The target was a head-tail adaptor protein with the sequence: MIWKSCDLQIKEGQTEDVLGNQTGGKWSTVKKTVCRFTPWTDEQISLEGREVTRNEQRFAIPVLFSDFPECSHTVIDGVRQEITQKIDLAPRYTVIQVKVYKE

The starting design was a 92-residue helical minibinder: NHNLKNLSKRERRLARRIQRLMRRLNRIEARLDSDDENIDLDRIDGRLDRIEQRIDRLEKRVRGMPTLRAMLREVQVKATRNMGKWAARALQ

A model of the two together, with the target as the first chain:
Amino acid sequence: MIWKSCDLQIKEGQTEDVLGNQTGGKWSTVKKTVCRFTPWTDEQISLEGREVTRNEQRFAIPVLFSDFPECSHTVIDGVRQEITQKIDLAPRYTVIQVKVYKE
Amino acid sequence: NHNLKNLSKRERRLARRIQRLMRRLNRIEARLDSDDENIDLDRIDGRLDRIEQRIDRLEKRVRGMPTLRAMLREVQVKATRNMGKWAARALQ
């Protein structure tokens, strides 16, 4: 099976300290889904703006963009990664880009 | 239902291919909605992957054909939703 489990997450409950820094908070899973590594063709990605850099990776998620929840990170294979772009390919599934490096 | 009366012979052949994909997706959806404990999720994943490849090829061929593009859009929505249903079963 080429699909992996993917938790879509947002950090909730952060507060601002006296210096303006965001502190505290807890990771909350807003949706459990699956993903697969999906190198879109360069043509498709260029139509949405830019080629993917070496420091990012893409996943297809079988959720229409209109149904995609607000989230900032994924957890895949126990690794939390920051989402840098959500690509609307409606009526196809959503593609996300994540940083290769851990947060 | 889309009106097929005003389509050329070539366009009608493409429309039939698109309709066949929808029928396949409807059958897969019925399997995914059932309580069938013997469902072969790996086989369904392979079928959905093949359907996606056929959608990609048809998408290029129907770019100038508004009726066929609309029909294919419906197929694409159903395919994405079927994959989501597949995921829900696979994560159980």

The site spanned strands and loops of the target. Binder helix 3 lay across a largely nonpolar surface, running from target Pro91 and Tyr93, over the Pro62–Leu64 loop, to Trp3 and the Lys32–Val34 strand. From binder helix 2, Glu52 and Asp56 formed salt bridges with target Arg92.

All structures and effects on binding were computed, and none was tested experimentally. Each round mutated the best design so far, termed the parent sequence, and was judged against it.

## Round 1: positions 52 and 91

Glu52→Trp with Leu91→Met was a large predicted loss for binding. Glu52 had paired with target Arg92, and Leu91 had rested on the target's Lys32–Val34 strand. The variant could not be placed reliably, and either the lost charge or the more flexible methionine may have been responsible.

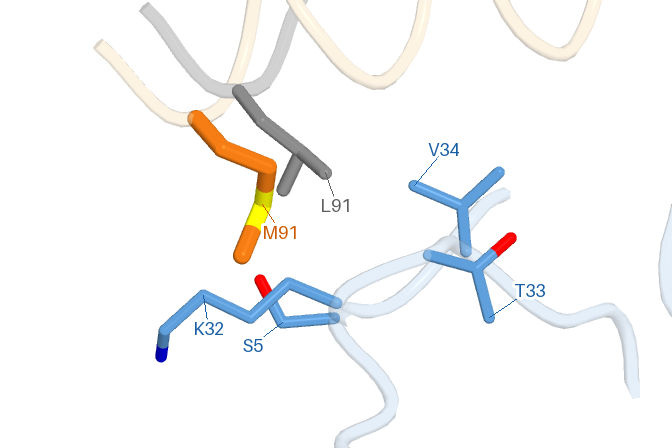
Leu91→Met beside target Ser5 and Lys32–Val34, with the old side chain gray, the new one orange and target residues blue. Each close-up shows one of several predicted models, with close polar atoms joined by dashes; the description keeps to bonds found in a majority of the models.

## Round 2: positions 49 and 91

After Asp49→Pro and Leu91→Ser, predicted binding fell sharply, and no dependable binding mode emerged. Asp49 had made no stable contact, but proline could have distorted helix 2, while serine offered the target strand little of leucine's nonpolar surface.

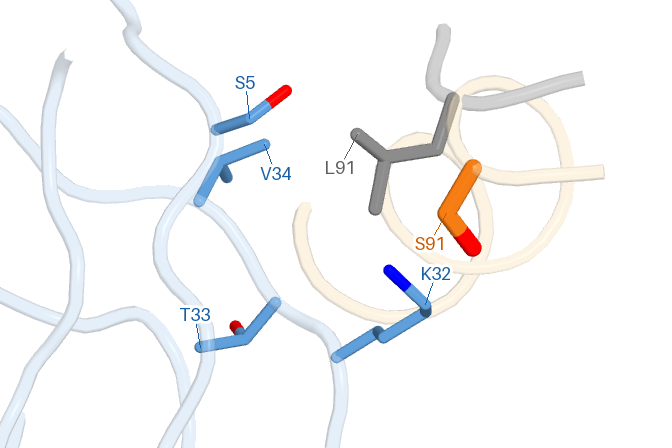
Leu91→Ser beside target Ser5 and Lys32–Val34.

## Round 3: positions 52 and 83

Glu52→Gly with Met83→Arg was notable for leaving predicted binding about the same. Glycine gave up a salt bridge to target Arg92, while arginine lay against target Trp3 and Pro62 as methionine had, presumably through its aliphatic stem. Binder Val77 lost target Pro91, but Gln76 and Thr80 gained contacts with target Arg92, perhaps in compensation. The parent sequence was retained.

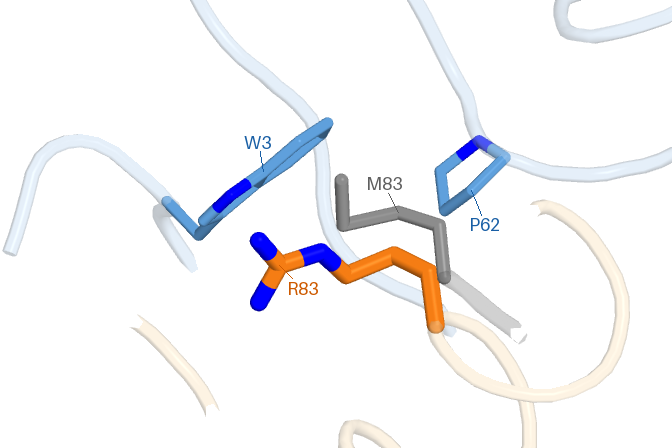
Met83→Arg beside target Trp3 and Pro62.

## Round 4: positions 49 and 90

The Asp49→Glu, Ala90→Tyr variant was predicted to bind better. Neither original residue had engaged the target consistently. Glutamate, one methylene longer, reached target Met1, and tyrosine grazed target Trp3 and Val34. Either could have helped by widening the interface, and both entered the parent sequence.

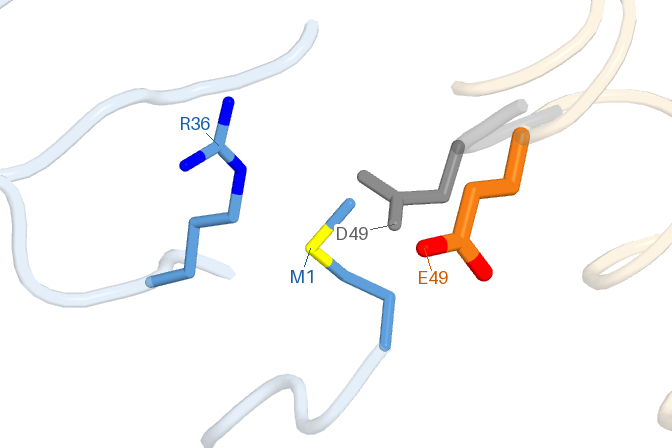
Asp49→Glu beside target Met1 and Arg36.

## Round 5: positions 80 and 81

Thr80→Tyr with Arg81→Phe was a large loss for modelled binding. Thr80 had nestled among target Pro62–Leu64, Arg92 and Tyr93, while Arg81 had touched target Leu64 and paired with target Asp67. The variant's placement was uncertain, possibly because tyrosine overfilled a confined space or phenylalanine removed the salt bridge.

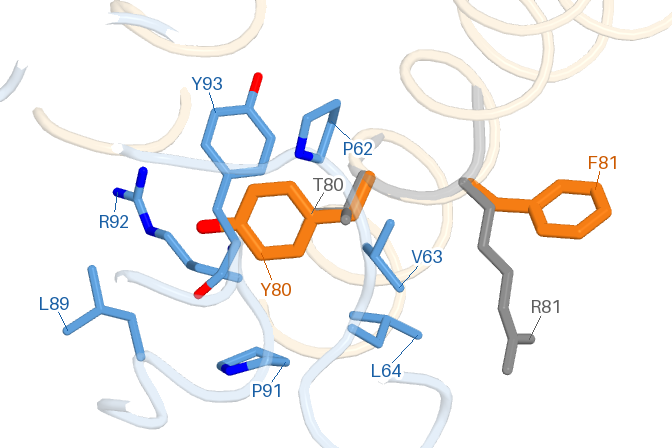
Thr80→Tyr and Arg81→Phe, overlaid on the parent pose, with target Pro62–Leu64 and Pro91–Tyr93.

## Round 6: positions 73 and 87

Following Arg73→Phe and Ala87→Ile, expected binding was greatly reduced. Arg73 had lain against target Pro91, and Ala87 against target Val34. No convincing complex was obtained. The branched isoleucine may have held helix 3 off the strand, although the rigid phenylalanine could also have fitted poorly.

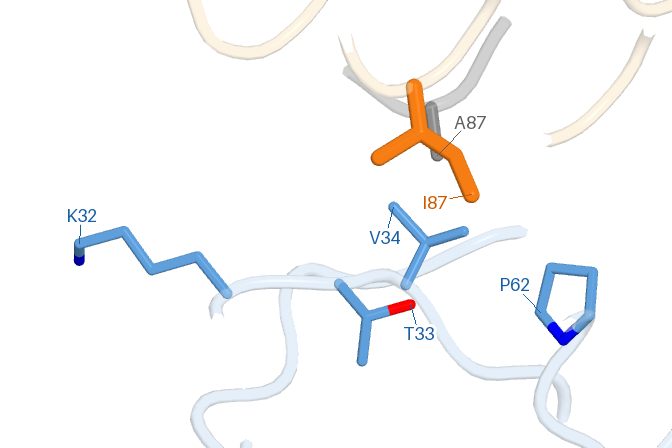
Ala87→Ile beside target Lys32–Val34 and Pro62.

## Round 7: positions 6 and 76

Asn6→Gly with Gln76→Met was notable for improving predicted binding. Loop position 6 had no lasting contact before or after. Gln76 had touched target Pro91, whereas methionine covered Arg92 as well. A flexible nonpolar chain plausibly suited the proline ring and arginine stem, though its effect was not isolated. Both mutations were carried forward.

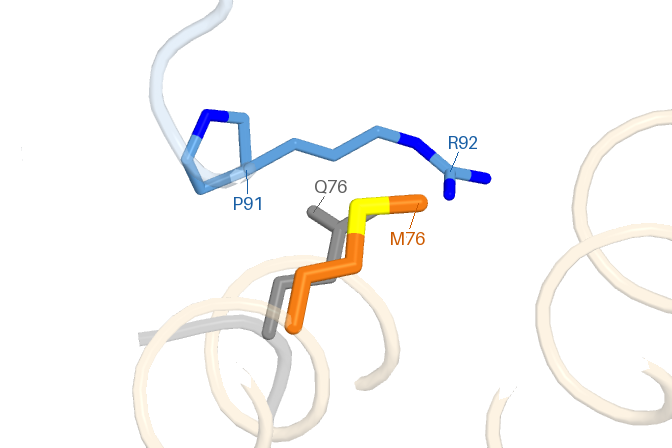
Gln76→Met beside target Pro91 and Arg92.

## Round 8: positions 52 and 80

The Glu52→Lys, Thr80→Met variant was predicted to bind far worse. In the parent, Glu52 now paired with target Arg36, and Thr80 hydrogen-bonded to the backbone of target Tyr93. The variant had no reliable pose. Lysine may have repelled the arginine, and methionine added length while removing threonine's hydroxyl.

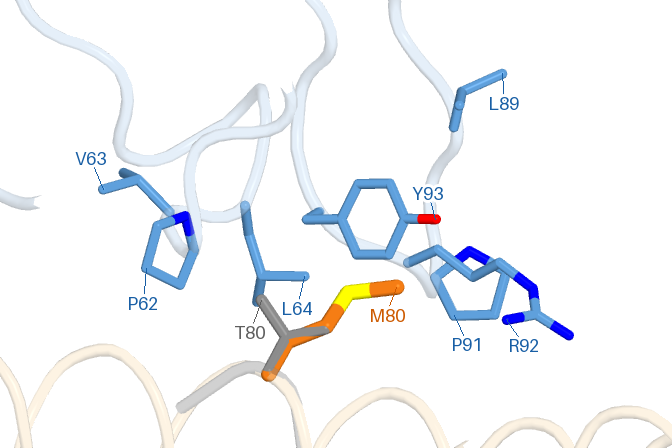
Thr80→Met, overlaid on the parent pose, with target Pro62–Leu64 and Pro91–Tyr93.

## Round 9: positions 55 and 59

Ile55→Leu with Glu59→Val was a predicted loss for binding. Leucine lost isoleucine's glancing contact with target Arg92, and valine merely brushed that arginine where glutamate had formed a salt bridge. The missing charge pair seemed the likelier cause, but the mutations were not tested separately.

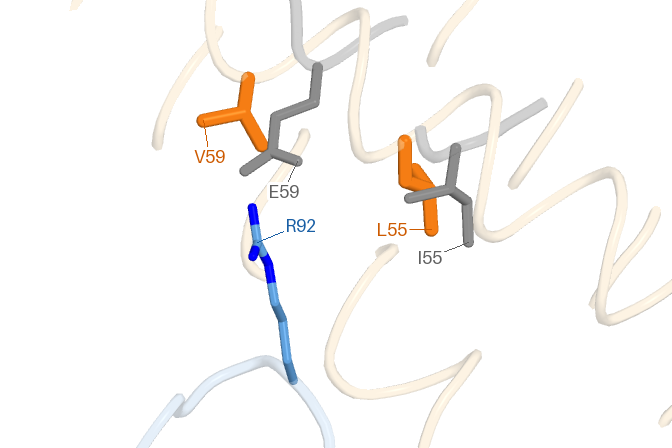
Ile55→Leu and Glu59→Val beside target Arg92.

## Round 10: positions 81 and 91

After Arg81→Leu and Leu91→Asn, computed binding dropped steeply. Arg81 had leaned on target Leu64, and Leu91 on the target strand, but their replacements could not be located with confidence. Asparagine is close to leucine in size, so any contribution it made may have come from its polarity.

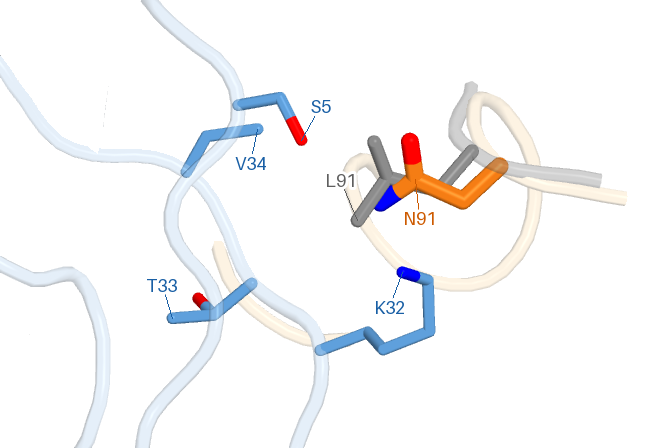
Leu91→Asn, overlaid on the parent pose, with target Ser5 and Lys32–Val34.

## Round 11: positions 84 and 91

Gly84→Trp with Leu91→Phe was notable for severely impairing predicted binding. Gly84 had just reached target Pro62, probably leaving little room for an indole, and phenylalanine may have been too broad for leucine's place on the target strand. No trustworthy pose was available to distinguish these explanations.

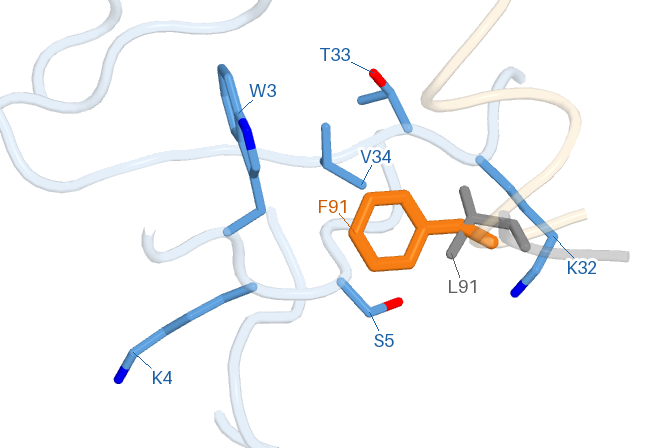
Leu91→Phe, overlaid on the parent pose, with target Trp3–Ser5 and Lys32–Val34.

## Round 12: positions 60 and 83

The Lys60→Arg, Met83→Glu variant was expected to bind much worse. Position 60 made no stable contact in either form. Met83 had packed against target Trp3, Pro62 and Tyr93, whereas glutamate only hydrogen-bonded to Tyr93, suggesting that a carboxylate suited this nonpolar patch poorly. Binder Asp45, Glu52 and Met76 also lost contacts with target Trp3, Arg36 and Arg92, respectively, with Glu52 switching to Arg92.

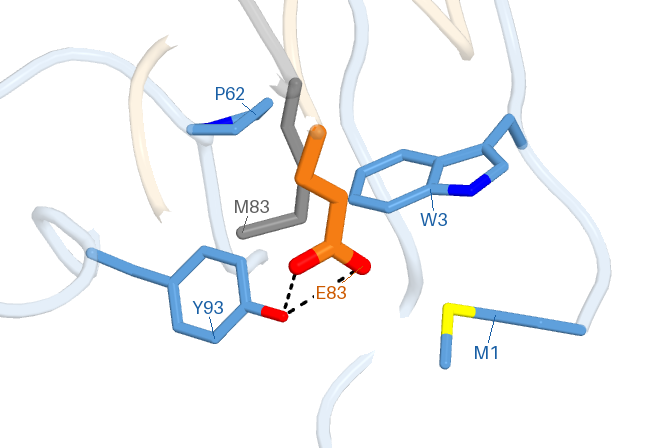
Met83→Glu beside target Met1, Trp3, Pro62 and Tyr93.

## Round 13: positions 83 and 86

Met83→Ile with Trp86→Leu was a large predicted loss. Isoleucine kept methionine's partners, but leucine lost tryptophan's contact with target Trp3, pointing to a role for the broad aromatic ring. The binder shifted: Ala87 met target Trp3 and Glu52 and Thr80 gained contacts with target Arg92, but Asp45 lost its hydrogen bond and Glu52 and Glu59 their salt bridges.

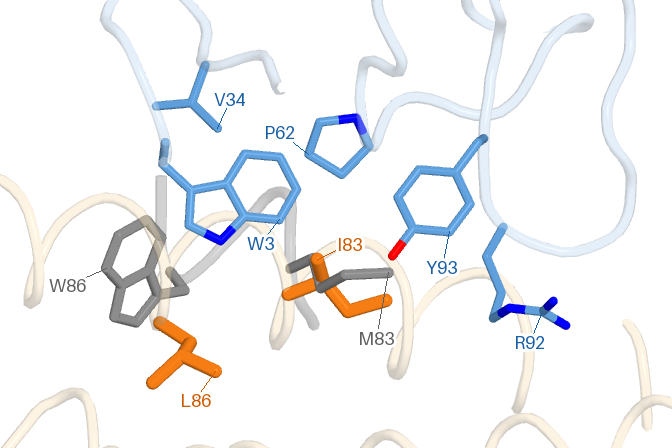
Met83→Ile and Trp86→Leu beside target Trp3, Val34, Pro62, Arg92 and Tyr93.

## Round 14: positions 49 and 73

With Glu49→Trp and Arg73→Phe, modelled binding was much reduced. Glu49 had touched target Met1, but in a different pose tryptophan occupied target Trp3, Pro62, Arg92 and Tyr93, while position 73 left target Pro91. Tryptophan may have competed with helix 3 for the same surface.

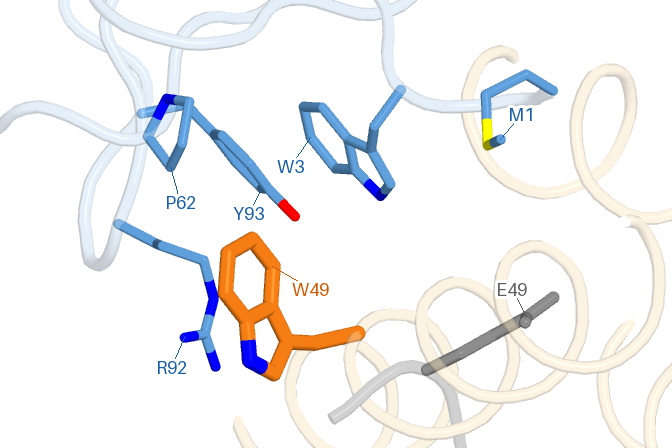
Glu49→Trp with target Met1, Trp3, Pro62, Arg92 and Tyr93.

## Round 15: positions 73 and 91

Arg73→Met with Leu91→Val was notable for greatly weakening predicted binding. The original residues had contacted target Pro91 and Lys32–Val34, at opposite ends of the site, and the variant found no well-defined placement. Valine may have been too short, or methionine a poor substitute for the charged arginine.

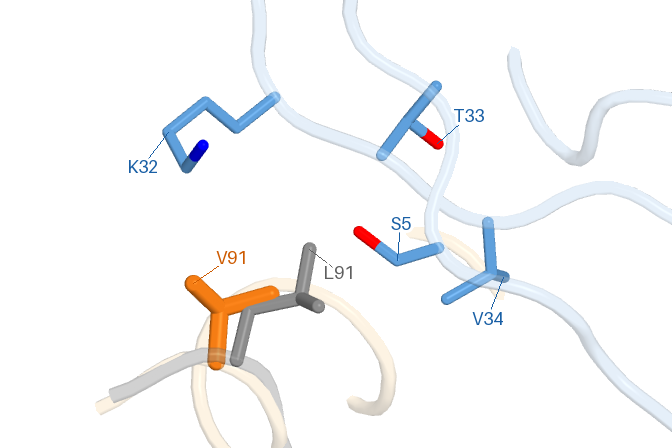
Leu91→Val, overlaid on the parent pose, with target Ser5 and Lys32–Val34.

## Round 16: positions 87 and 90

The Ala87→Leu, Tyr90→Val variant was predicted to bind far worse. Ala87 had sat against target Val34, which Tyr90 only skimmed. The new complex was too uncertain to interpret, but the result agreed with round 6 in suggesting limited room at position 87.

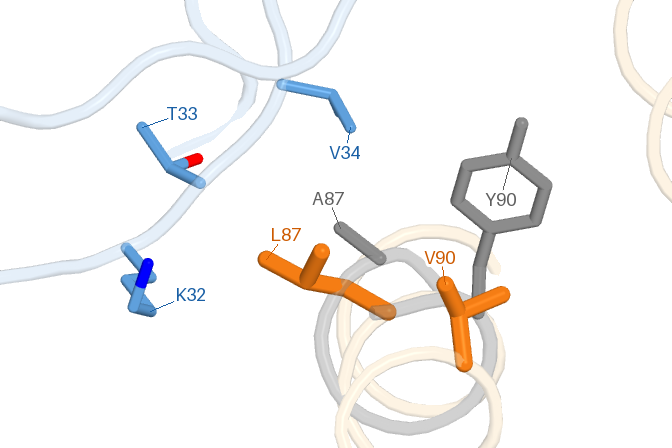
Ala87→Leu and Tyr90→Val beside target Lys32–Val34.

## Round 17: positions 38 and 79

Asn38→Gly with Ala79→Leu was a predicted gain for binding. Neither position 38, in a loop, nor position 79, in helix 3, held a contact with the target before or after, so the contacts did not explain the result. Both mutations joined the parent sequence.

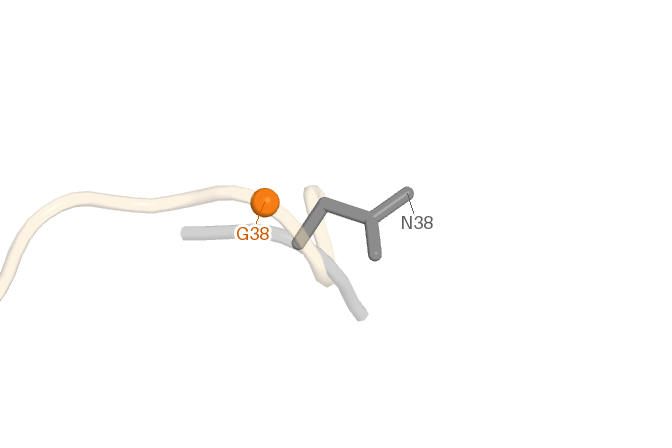
Asn38→Gly, with no target residue near enough to draw.

## Round 18: positions 83 and 84

After Met83→Ser and Gly84→Ala, predicted binding fell sharply. Serine retained methionine's contact with target Pro62 but lost Trp3, while alanine, like glycine, only grazed Pro62. Reduced packing at position 83 was a plausible cause, although the added methyl at 84 could not be excluded.

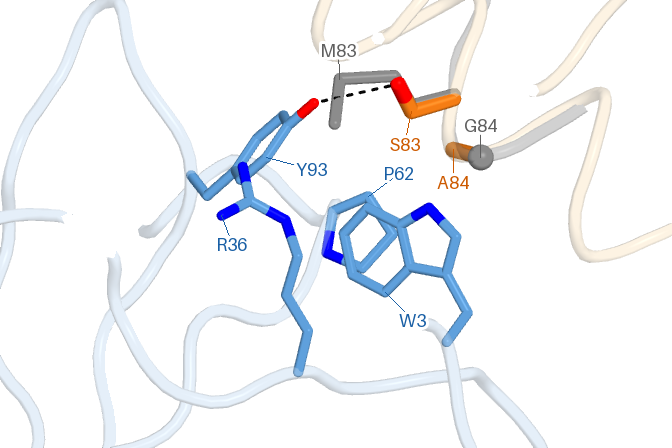
Met83→Ser and Gly84→Ala beside target Trp3, Arg36, Pro62 and Tyr93.

## The design and its interface

The best design arose in round 17 and was predicted to bind far better than the start, with a confidently modelled interface. It carried Asn6→Gly, Asn38→Gly, Asp49→Glu, Gln76→Met, Ala79→Leu and Ala90→Tyr.

Its sequence was: NHNLKGLSKRERRLARRIQRLMRRLNRIEARLDSDDEGIDLDRIDGRLERIEQRIDRLEKRVRGMPTLRAMLREVMVKLTRNMGKWAARYLQ

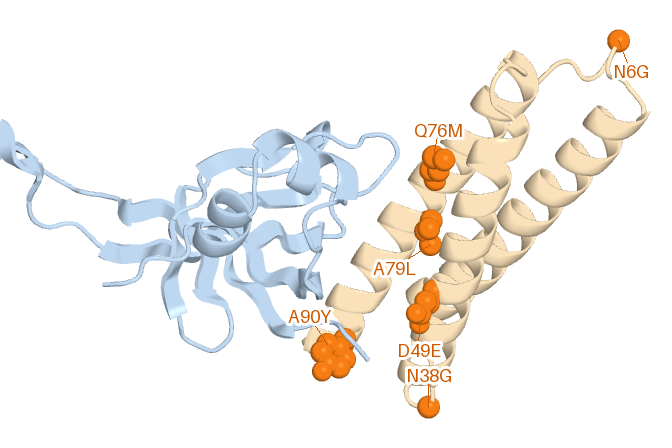
The final complex, with the target pale blue, the binder pale orange and side chains differing from the start as orange spheres.

Because mutations came in pairs, preferences at single positions remained inferences. The predictions favored a closely fitted binder helix 3, with Arg73, Met76 and Val77 over target Pro91, and the compact Thr80 against target Pro62–Leu64, hydrogen-bonded to the backbone of target Tyr93. Position 83 suited a long chain able to cover target Trp3 and Pro62, with methionine retained and arginine apparently tolerated. Beyond it, the favored pattern was small residues at 84 and 87, aromatic Trp86 on target Met1, Trp3 and Val34, Tyr90 on target Met1, and Leu91 on the target strand. On helix 2, the predictions favored acidic residues, with Asp45 at target Trp3, Asp56 and Glu59 at target Arg92, and the seemingly more dispensable Glu52 at target Arg36.

The predictions disfavored variants with added bulk at binder positions 80, 84 or 87, a short polar or acidic residue at 83, leucine at 86, proline or tryptophan at 49, a positive charge at 52 or loss of the charge at 59. Every variant that replaced Arg73, Arg81 or Leu91 was also predicted to bind far worse.